# Substitutions in a minibinder directed at ribosomal protein eL30

The target was the eukaryotic large ribosomal subunit protein eL30.

Target sequence: KVAKKSLESINSRLQLVMKSGKYVLGYKQTLKMIRQGKAKLVILANNCPALRKSEIEYYAMLAKTGVHHYSGNNIELGTACGKYYRVCTLAIIDPGKYYPGESLYSLMWDA

Starting binder sequence: GDDDDDDMSDEEFERWAERRLKKMDKAFEEVAAELESSGDPDAIELAKQLRELHPRWKARYREIIREERQ

All structures and outcomes described here were predicted by computation, and none was tested in the laboratory.

## 1. E68F

The first candidate carried E68F in the binder's second helix, where the glutamate had only grazed target residues A50 and L51. The result was a large predicted loss relative to the starting design, which remained the template, the best design so far and the basis for the next substitution. The candidate could not be placed on the target with confidence, so no contacts were available to explain why an aromatic ring fared badly beside these nonpolar residues.

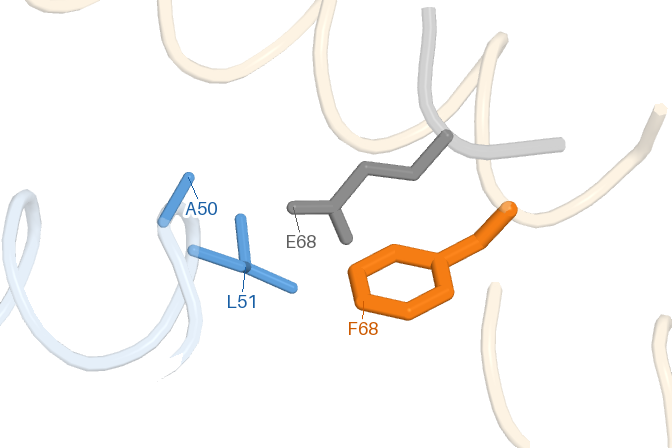
E68F beside target A50 and L51, with the old side chain in gray, the new one in orange and the target's residues in blue. Dashes in these pictures mark polar contacts in a single prediction; a bond that most other predictions lack is treated as absent in the text.

## 2. W57Y

Binder W57, also in the second helix, rested against target S54 and Y58. Exchanging it for a smaller aromatic residue through W57Y brought a predicted loss, and the substitution was set aside. No reliable arrangement of the complex emerged. In this template, the fit may have depended on the broad surface of the tryptophan ring.

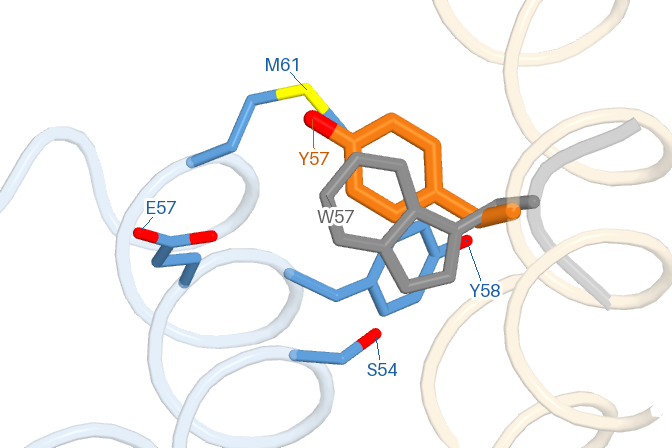
W57Y with target S54, E57, Y58 and M61.

## 3. A27E

A27E placed a glutamate in the binder's first helix, where the alanine methyl group had met target Y59. A large predicted loss followed, and alanine was retained. The binding mode became uncertain, plausibly because a long, charged side chain could be neither accommodated nor well hydrated so close to the tyrosine ring.

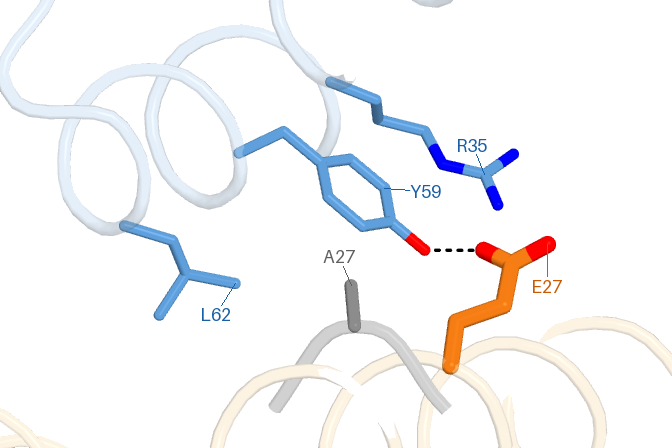
A27E near target R35, Y59 and L62.

## 4. K23Q and L50E

This candidate combined K23Q in the first helix with L50E in the second. Binder K23 had formed a backbone hydrogen bond with target Y59, and binder L50 had leaned on target L62. Together the substitutions caused a large predicted loss, and neither was kept. The complex could not be modelled confidently. Putting a carboxylate against a leucine was a likely cost, although its effect could not be separated from that of K23Q.

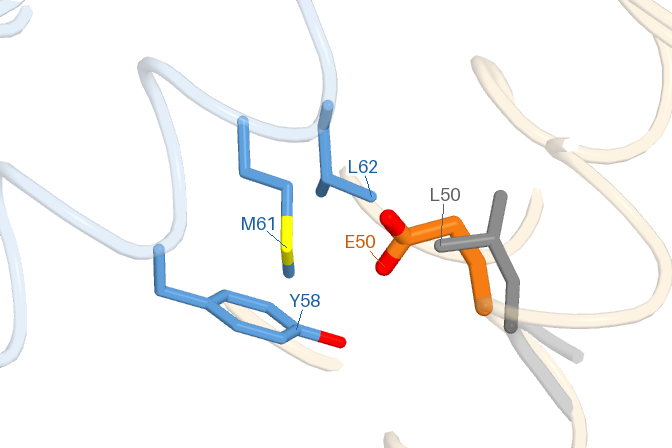
L50E alongside target Y58, M61 and L62.

## 5. W57Q

W57Q replaced the binder tryptophan that lay against target S54 and Y58 with a flexible, polar glutamine. The predicted loss was large, and the template stood. Again there was no dependable placement on the target. Since glutamine fared worse than tyrosine had, the position appeared to need an aromatic face to set against target Y58.

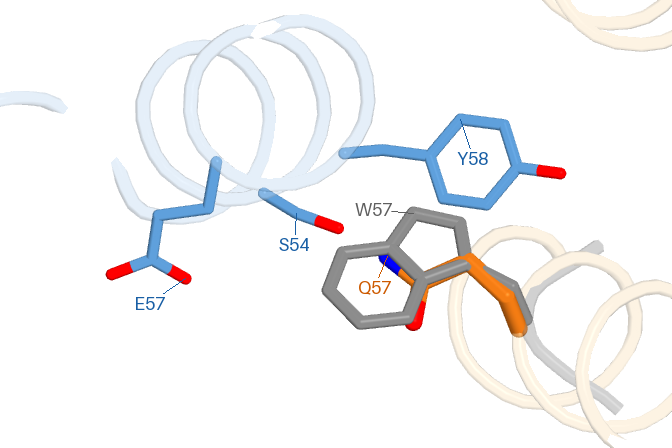
W57Q, overlaid on the earlier design's pose, with target S54, E57 and Y58.

## 6. R20Q

In the first helix, binder R20 made a hydrogen bond to target Y27 and a salt bridge with target E55. The candidate bearing R20Q showed a predicted loss and was not carried forward. Its position on the target was too uncertain for contacts to be assigned. Glutamine can donate hydrogen bonds, but it is shorter than arginine and uncharged, so the missing ion pair was a reasonable explanation.

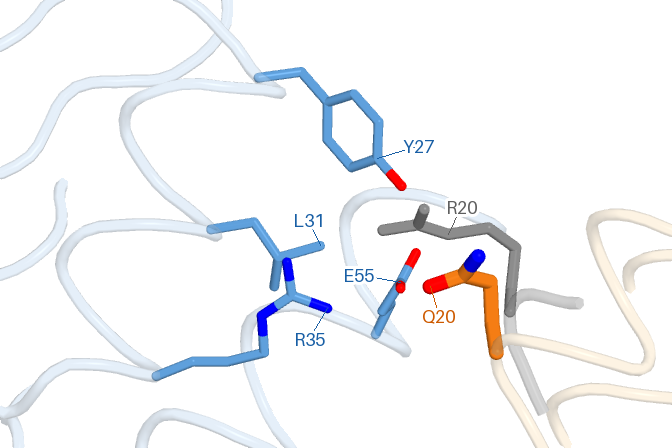
R20Q among target Y27, L31, R35 and E55.

## 7. F28L and L46R

F28L in the first helix was paired with L46R in the second. Binder F28 had only brushed target Y58 and L62, while binder L46 had made no consistent contact with the target. The pair yielded a predicted gain, and this candidate became the template.

Binder L28 touched the same residues as lightly as the phenylalanine had. Binder R46 donated a hydrogen bond to the backbone of target M61 and lay along target K64, although this brought two positive charges close together. The added contacts may have extended the interface enough to outweigh that repulsion, but neither substitution was examined alone, so the gain belonged to the pair.

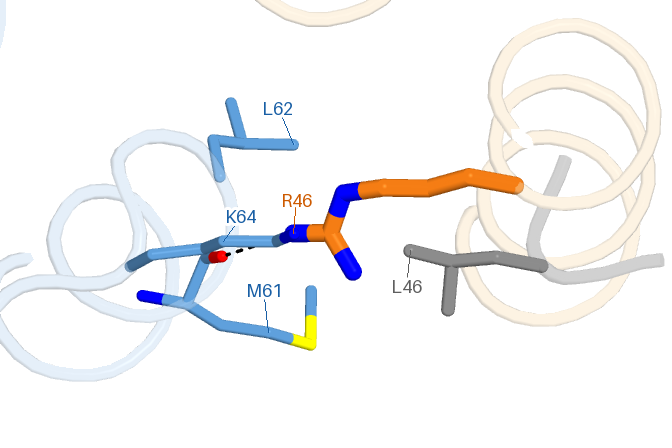
L46R next to target M61, L62 and K64.

## 8. D4S

D4S removed a negative charge from the binder's acidic N-terminal loop, at a position with no persistent target contact. The prediction was essentially unchanged, and the template kept its aspartate. Serine did not engage the target either, which probably accounted for the indifference. Elsewhere, a contact between binder L53 and target M61 disappeared without evident cost.

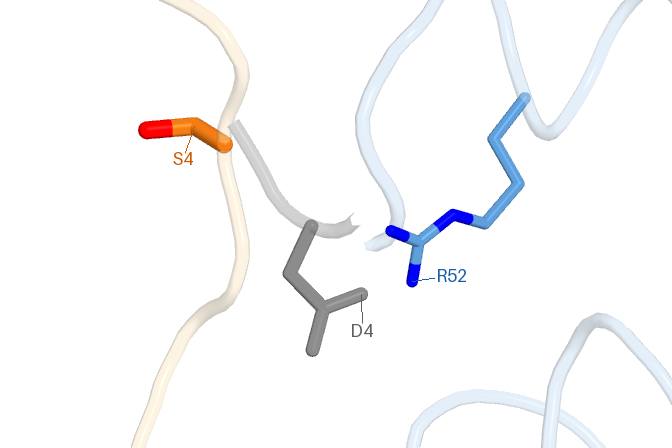
D4S shown with target R52.

## 9. L28A

Binder L28, in marginal contact with target Y58 and L62, was shortened by L28A. Neither a gain nor a loss was predicted, so leucine stayed. Despite its size, the alanine sat against target Y58 in the model. A large side chain thus seemed unnecessary here, perhaps because a closer approach made up for the lost bulk.

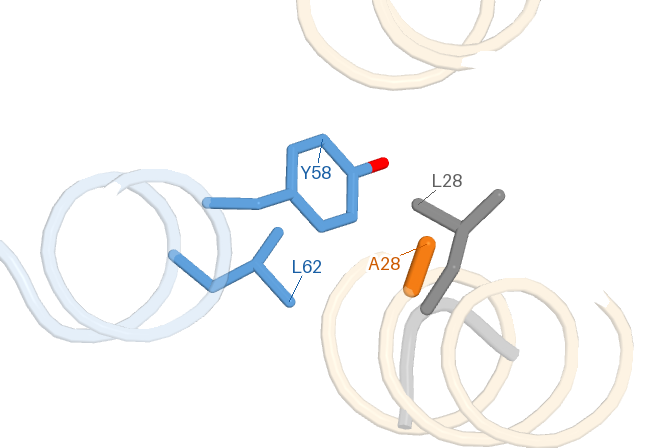
L28A beside target Y58 and L62.

## 10. R20T

R20T put a short, branched threonine in place of the binder arginine that bonded to target Y27 and paired with target E55. It led to a predicted loss and was discarded. Threonine made only glancing contact with target E55 and reproduced neither polar interaction. As with glutamine, polarity without length or positive charge was apparently insufficient.

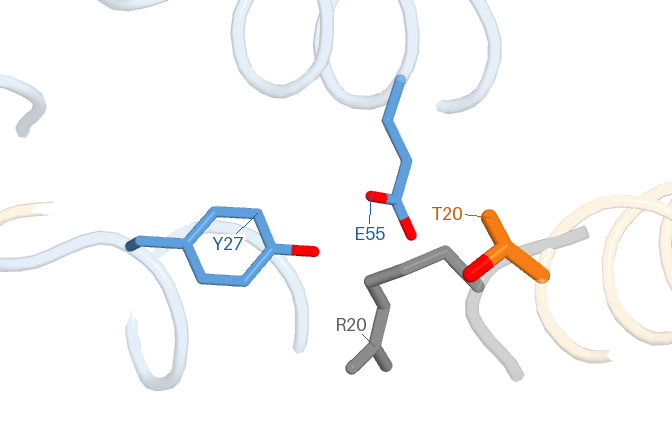
R20T with target Y27 and E55.

## 11. R20E

The next candidate, R20E, reversed the charge of the same binder residue, the partner of target Y27 and E55. This too gave a predicted loss, leaving arginine in the template. The new carboxylate lay near that of target E55, and binder W57 lost a hydrogen bond to the backbone of target S54. Repulsion may have contributed, but since the neutral replacements had also lost ground, removal of the arginine's interactions was the simplest shared cause.

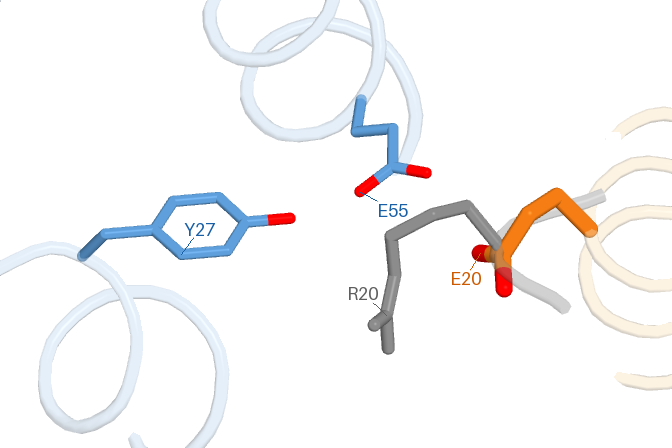
R20E with target Y27 and E55.

## 12. L53M

Binder L53, in the second helix, was in nonpolar contact with target M61. With L53M the prediction stayed about level, and the substitution was not adopted. Methionine maintained the contact with target M61, while binder E68 settled against target L51 farther along the interface. Leucine and methionine are similar in size and both hydrophobic, which probably made them interchangeable here.

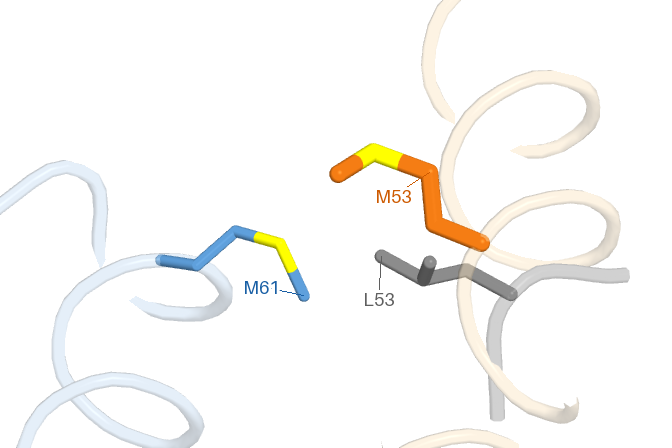
L53M next to target M61.

## 13. Y61V

Y61V changed a second-helix tyrosine that, along with several other binder side chains, bore against target L51. The candidate suffered a large predicted loss, and tyrosine was retained. Valine still reached target L51, but binder L53 no longer met target M61. That contact had also vanished harmlessly with D4S, so the contacts alone did not explain the result. Valine may have covered the target leucine less fully, or its branched β-carbon may have suited the helix poorly.

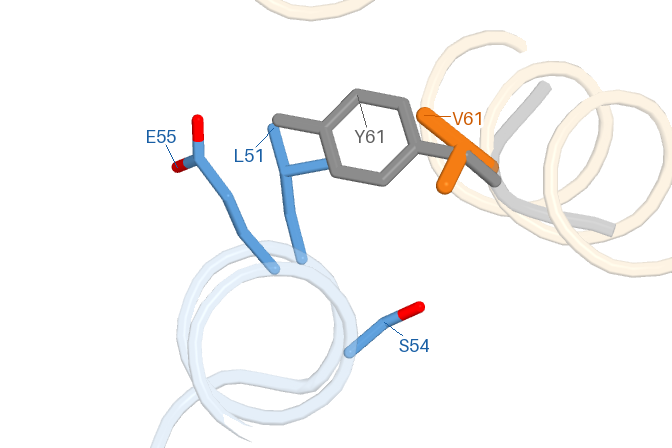
Y61V near target L51, S54 and E55.

## 14. W57Y

W57Y was now made in the template containing F28L and L46R. Here binder W57 formed hydrogen bonds with target S54, including its backbone, and lay against target S54, E57 and Y58. The outcome was a predicted gain, and the candidate became the new template.

Binder Y57 gave up the bonds to target S54 and rested on target Y58 and M61, while binder R20 lost its hydrogen bond to target Y27. A better nonpolar fit around the target's tyrosine and methionine may have outweighed those bonds. The same substitution had produced a predicted loss in the starting design, so its value depended on the changes at binder positions 28 and 46, possibly because they altered how the second helix sat near target M61.

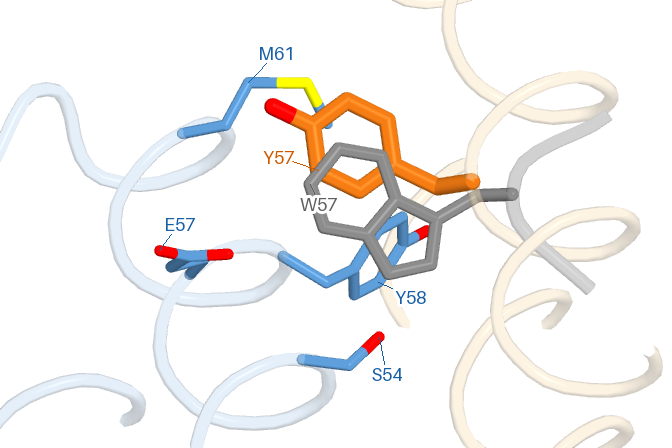
W57Y with target S54, E57, Y58 and M61.

## 15. R46K

Binder R46 donated a hydrogen bond to the backbone of target M61 and ran alongside target K64. R46K, which preserved the positive charge, produced a large predicted loss and was dropped. Lysine made neither contact, yet still held its charge near target K64, and binder L53 came away from target M61. The flat guanidinium group of arginine, with its longer reach and several hydrogen bond donors, therefore seemed to matter more than charge itself.

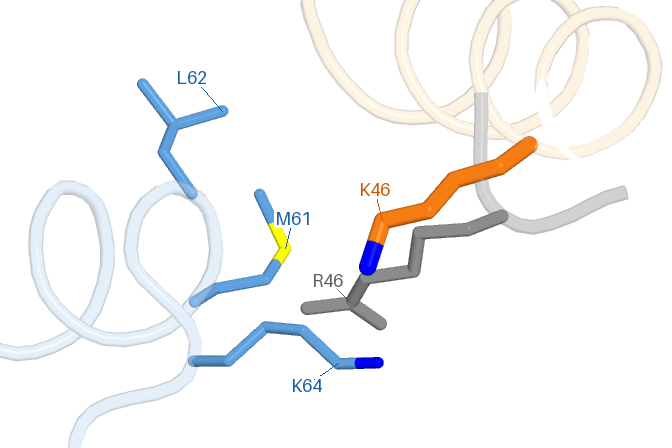
R46K beside target M61, L62 and K64.

## 16. L50V

L50V shortened the binder leucine that sat against target M61 and L62 while keeping the position hydrophobic. A predicted gain resulted, and valine entered the template. It touched the same target residues, so the pattern of contacts offered no explanation. One possibility was that the more compact side chain let the binder and target helices fit together with less crowding.

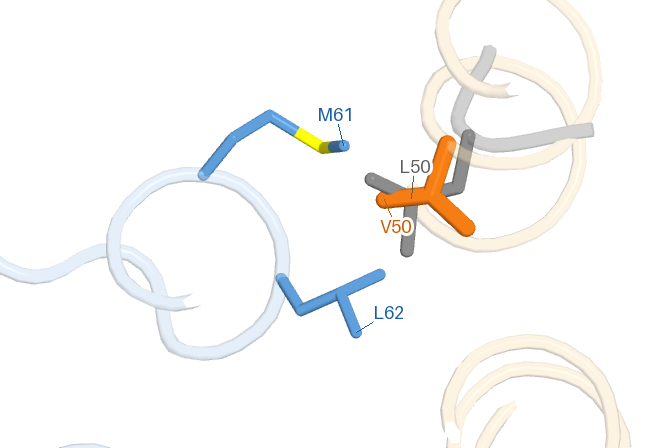
L50V with target M61 and L62.

## 17. V50F

V50F introduced an aromatic ring where binder V50 met target M61 and L62. The model indicated a large predicted loss, and valine was kept. Phenylalanine still touched both residues, but binder R46 lost its hydrogen bond to the backbone of target M61 and came close to the like charge of target K64. Binder Y57 also parted from target E57. The ring had probably wedged the surfaces apart, a reading consistent with the advantage of valine over leucine.

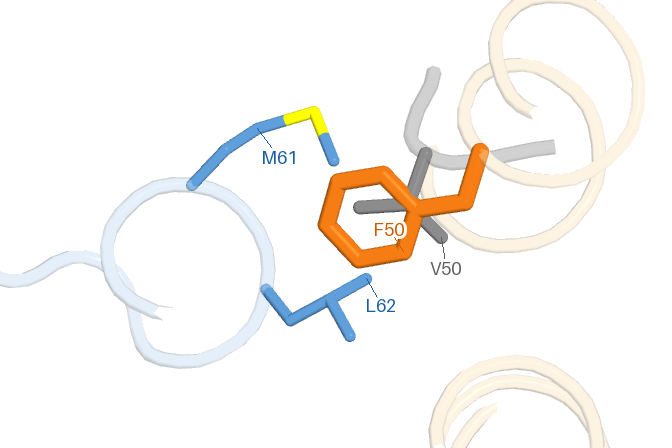
V50F with target M61 and L62.

## 18. H54F and I64V

H54F and I64V were made together in the second helix. Binder H54 had both rested on target Y58 and formed a hydrogen bond to it, while binder I64 had covered target A50 and L51. The combination registered a predicted loss, and the template was unchanged. Both new side chains kept their nonpolar contacts, but phenylalanine could not supply the hydrogen bond. Either that missing bond or the smaller surface of valine could have been responsible, and the two were not separated.

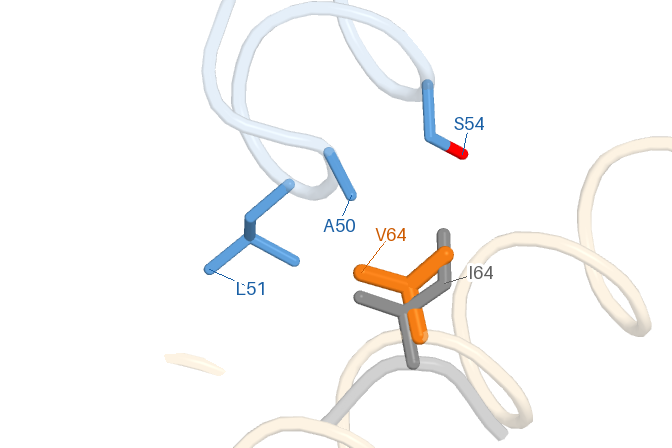
I64V near target A50, L51 and S54.

## 19. E68G

E68G removed the binder side chain that skimmed target A50 and L51 near the end of the second helix. Its predicted effect was neutral, and glutamate remained. Glycine made no lasting contact with the target, suggesting that the glutamate had contributed little. Given the earlier result with phenylalanine, this position appeared to tolerate losing a side chain better than gaining a bulky hydrophobic one.

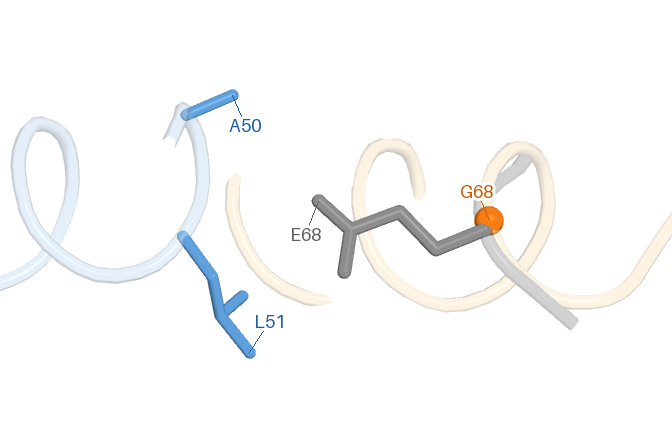
E68G beside target A50 and L51.

## The final design and the preferences of eL30

The best design was candidate 16, which carried F28L, L46R, L50V and W57Y. It represented a large predicted gain over the starting design, and its interface was modelled with confidence.

Final binder sequence: GDDDDDDMSDEEFERWAERRLKKMDKALEEVAAELESSGDPDAIERAKQVRELHPRYKARYREIIREERQ

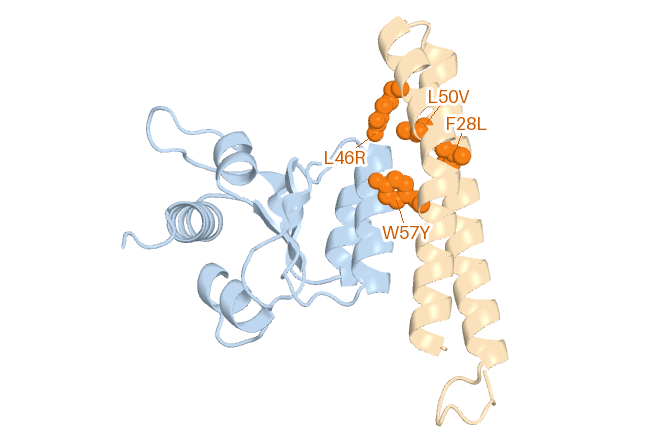
The final complex, with the target in pale blue, the binder in pale orange and the side chains that differ from the start as orange spheres.

The predictions favored a mostly nonpolar binder face laid along the target's helical stretch from A50 to L62. At one end, binder W16, Y61, I64 and I65 gathered around target L51, with tyrosine much preferred to valine at binder position 61. In the middle, binder M24, H54 and Y57 met target Y58, and the small binder A27 faced target Y59. Binder position 57 favored an aromatic ring, with the choice between tryptophan and tyrosine depending on the rest of the sequence. At the other end, binder V31, V50 and L53 covered target M61 and L62. A compact hydrophobic residue did best at binder position 50, whereas position 53 accepted either leucine or methionine.

The favored polar contacts came from binder R20, reaching target Y27 and E55, and binder R46, reaching the backbone of target M61. The bond from binder H54 to target Y58 may also have helped, although it was never removed alone. Binder positions 4, 28 and 68 tolerated smaller residues. The changes to avoid, according to the predictions, were replacing either arginine (even with lysine at binder position 46), placing glutamate at position 27 or phenylalanine at position 50 or 68, and removing the aromatic ring from position 57 or 61.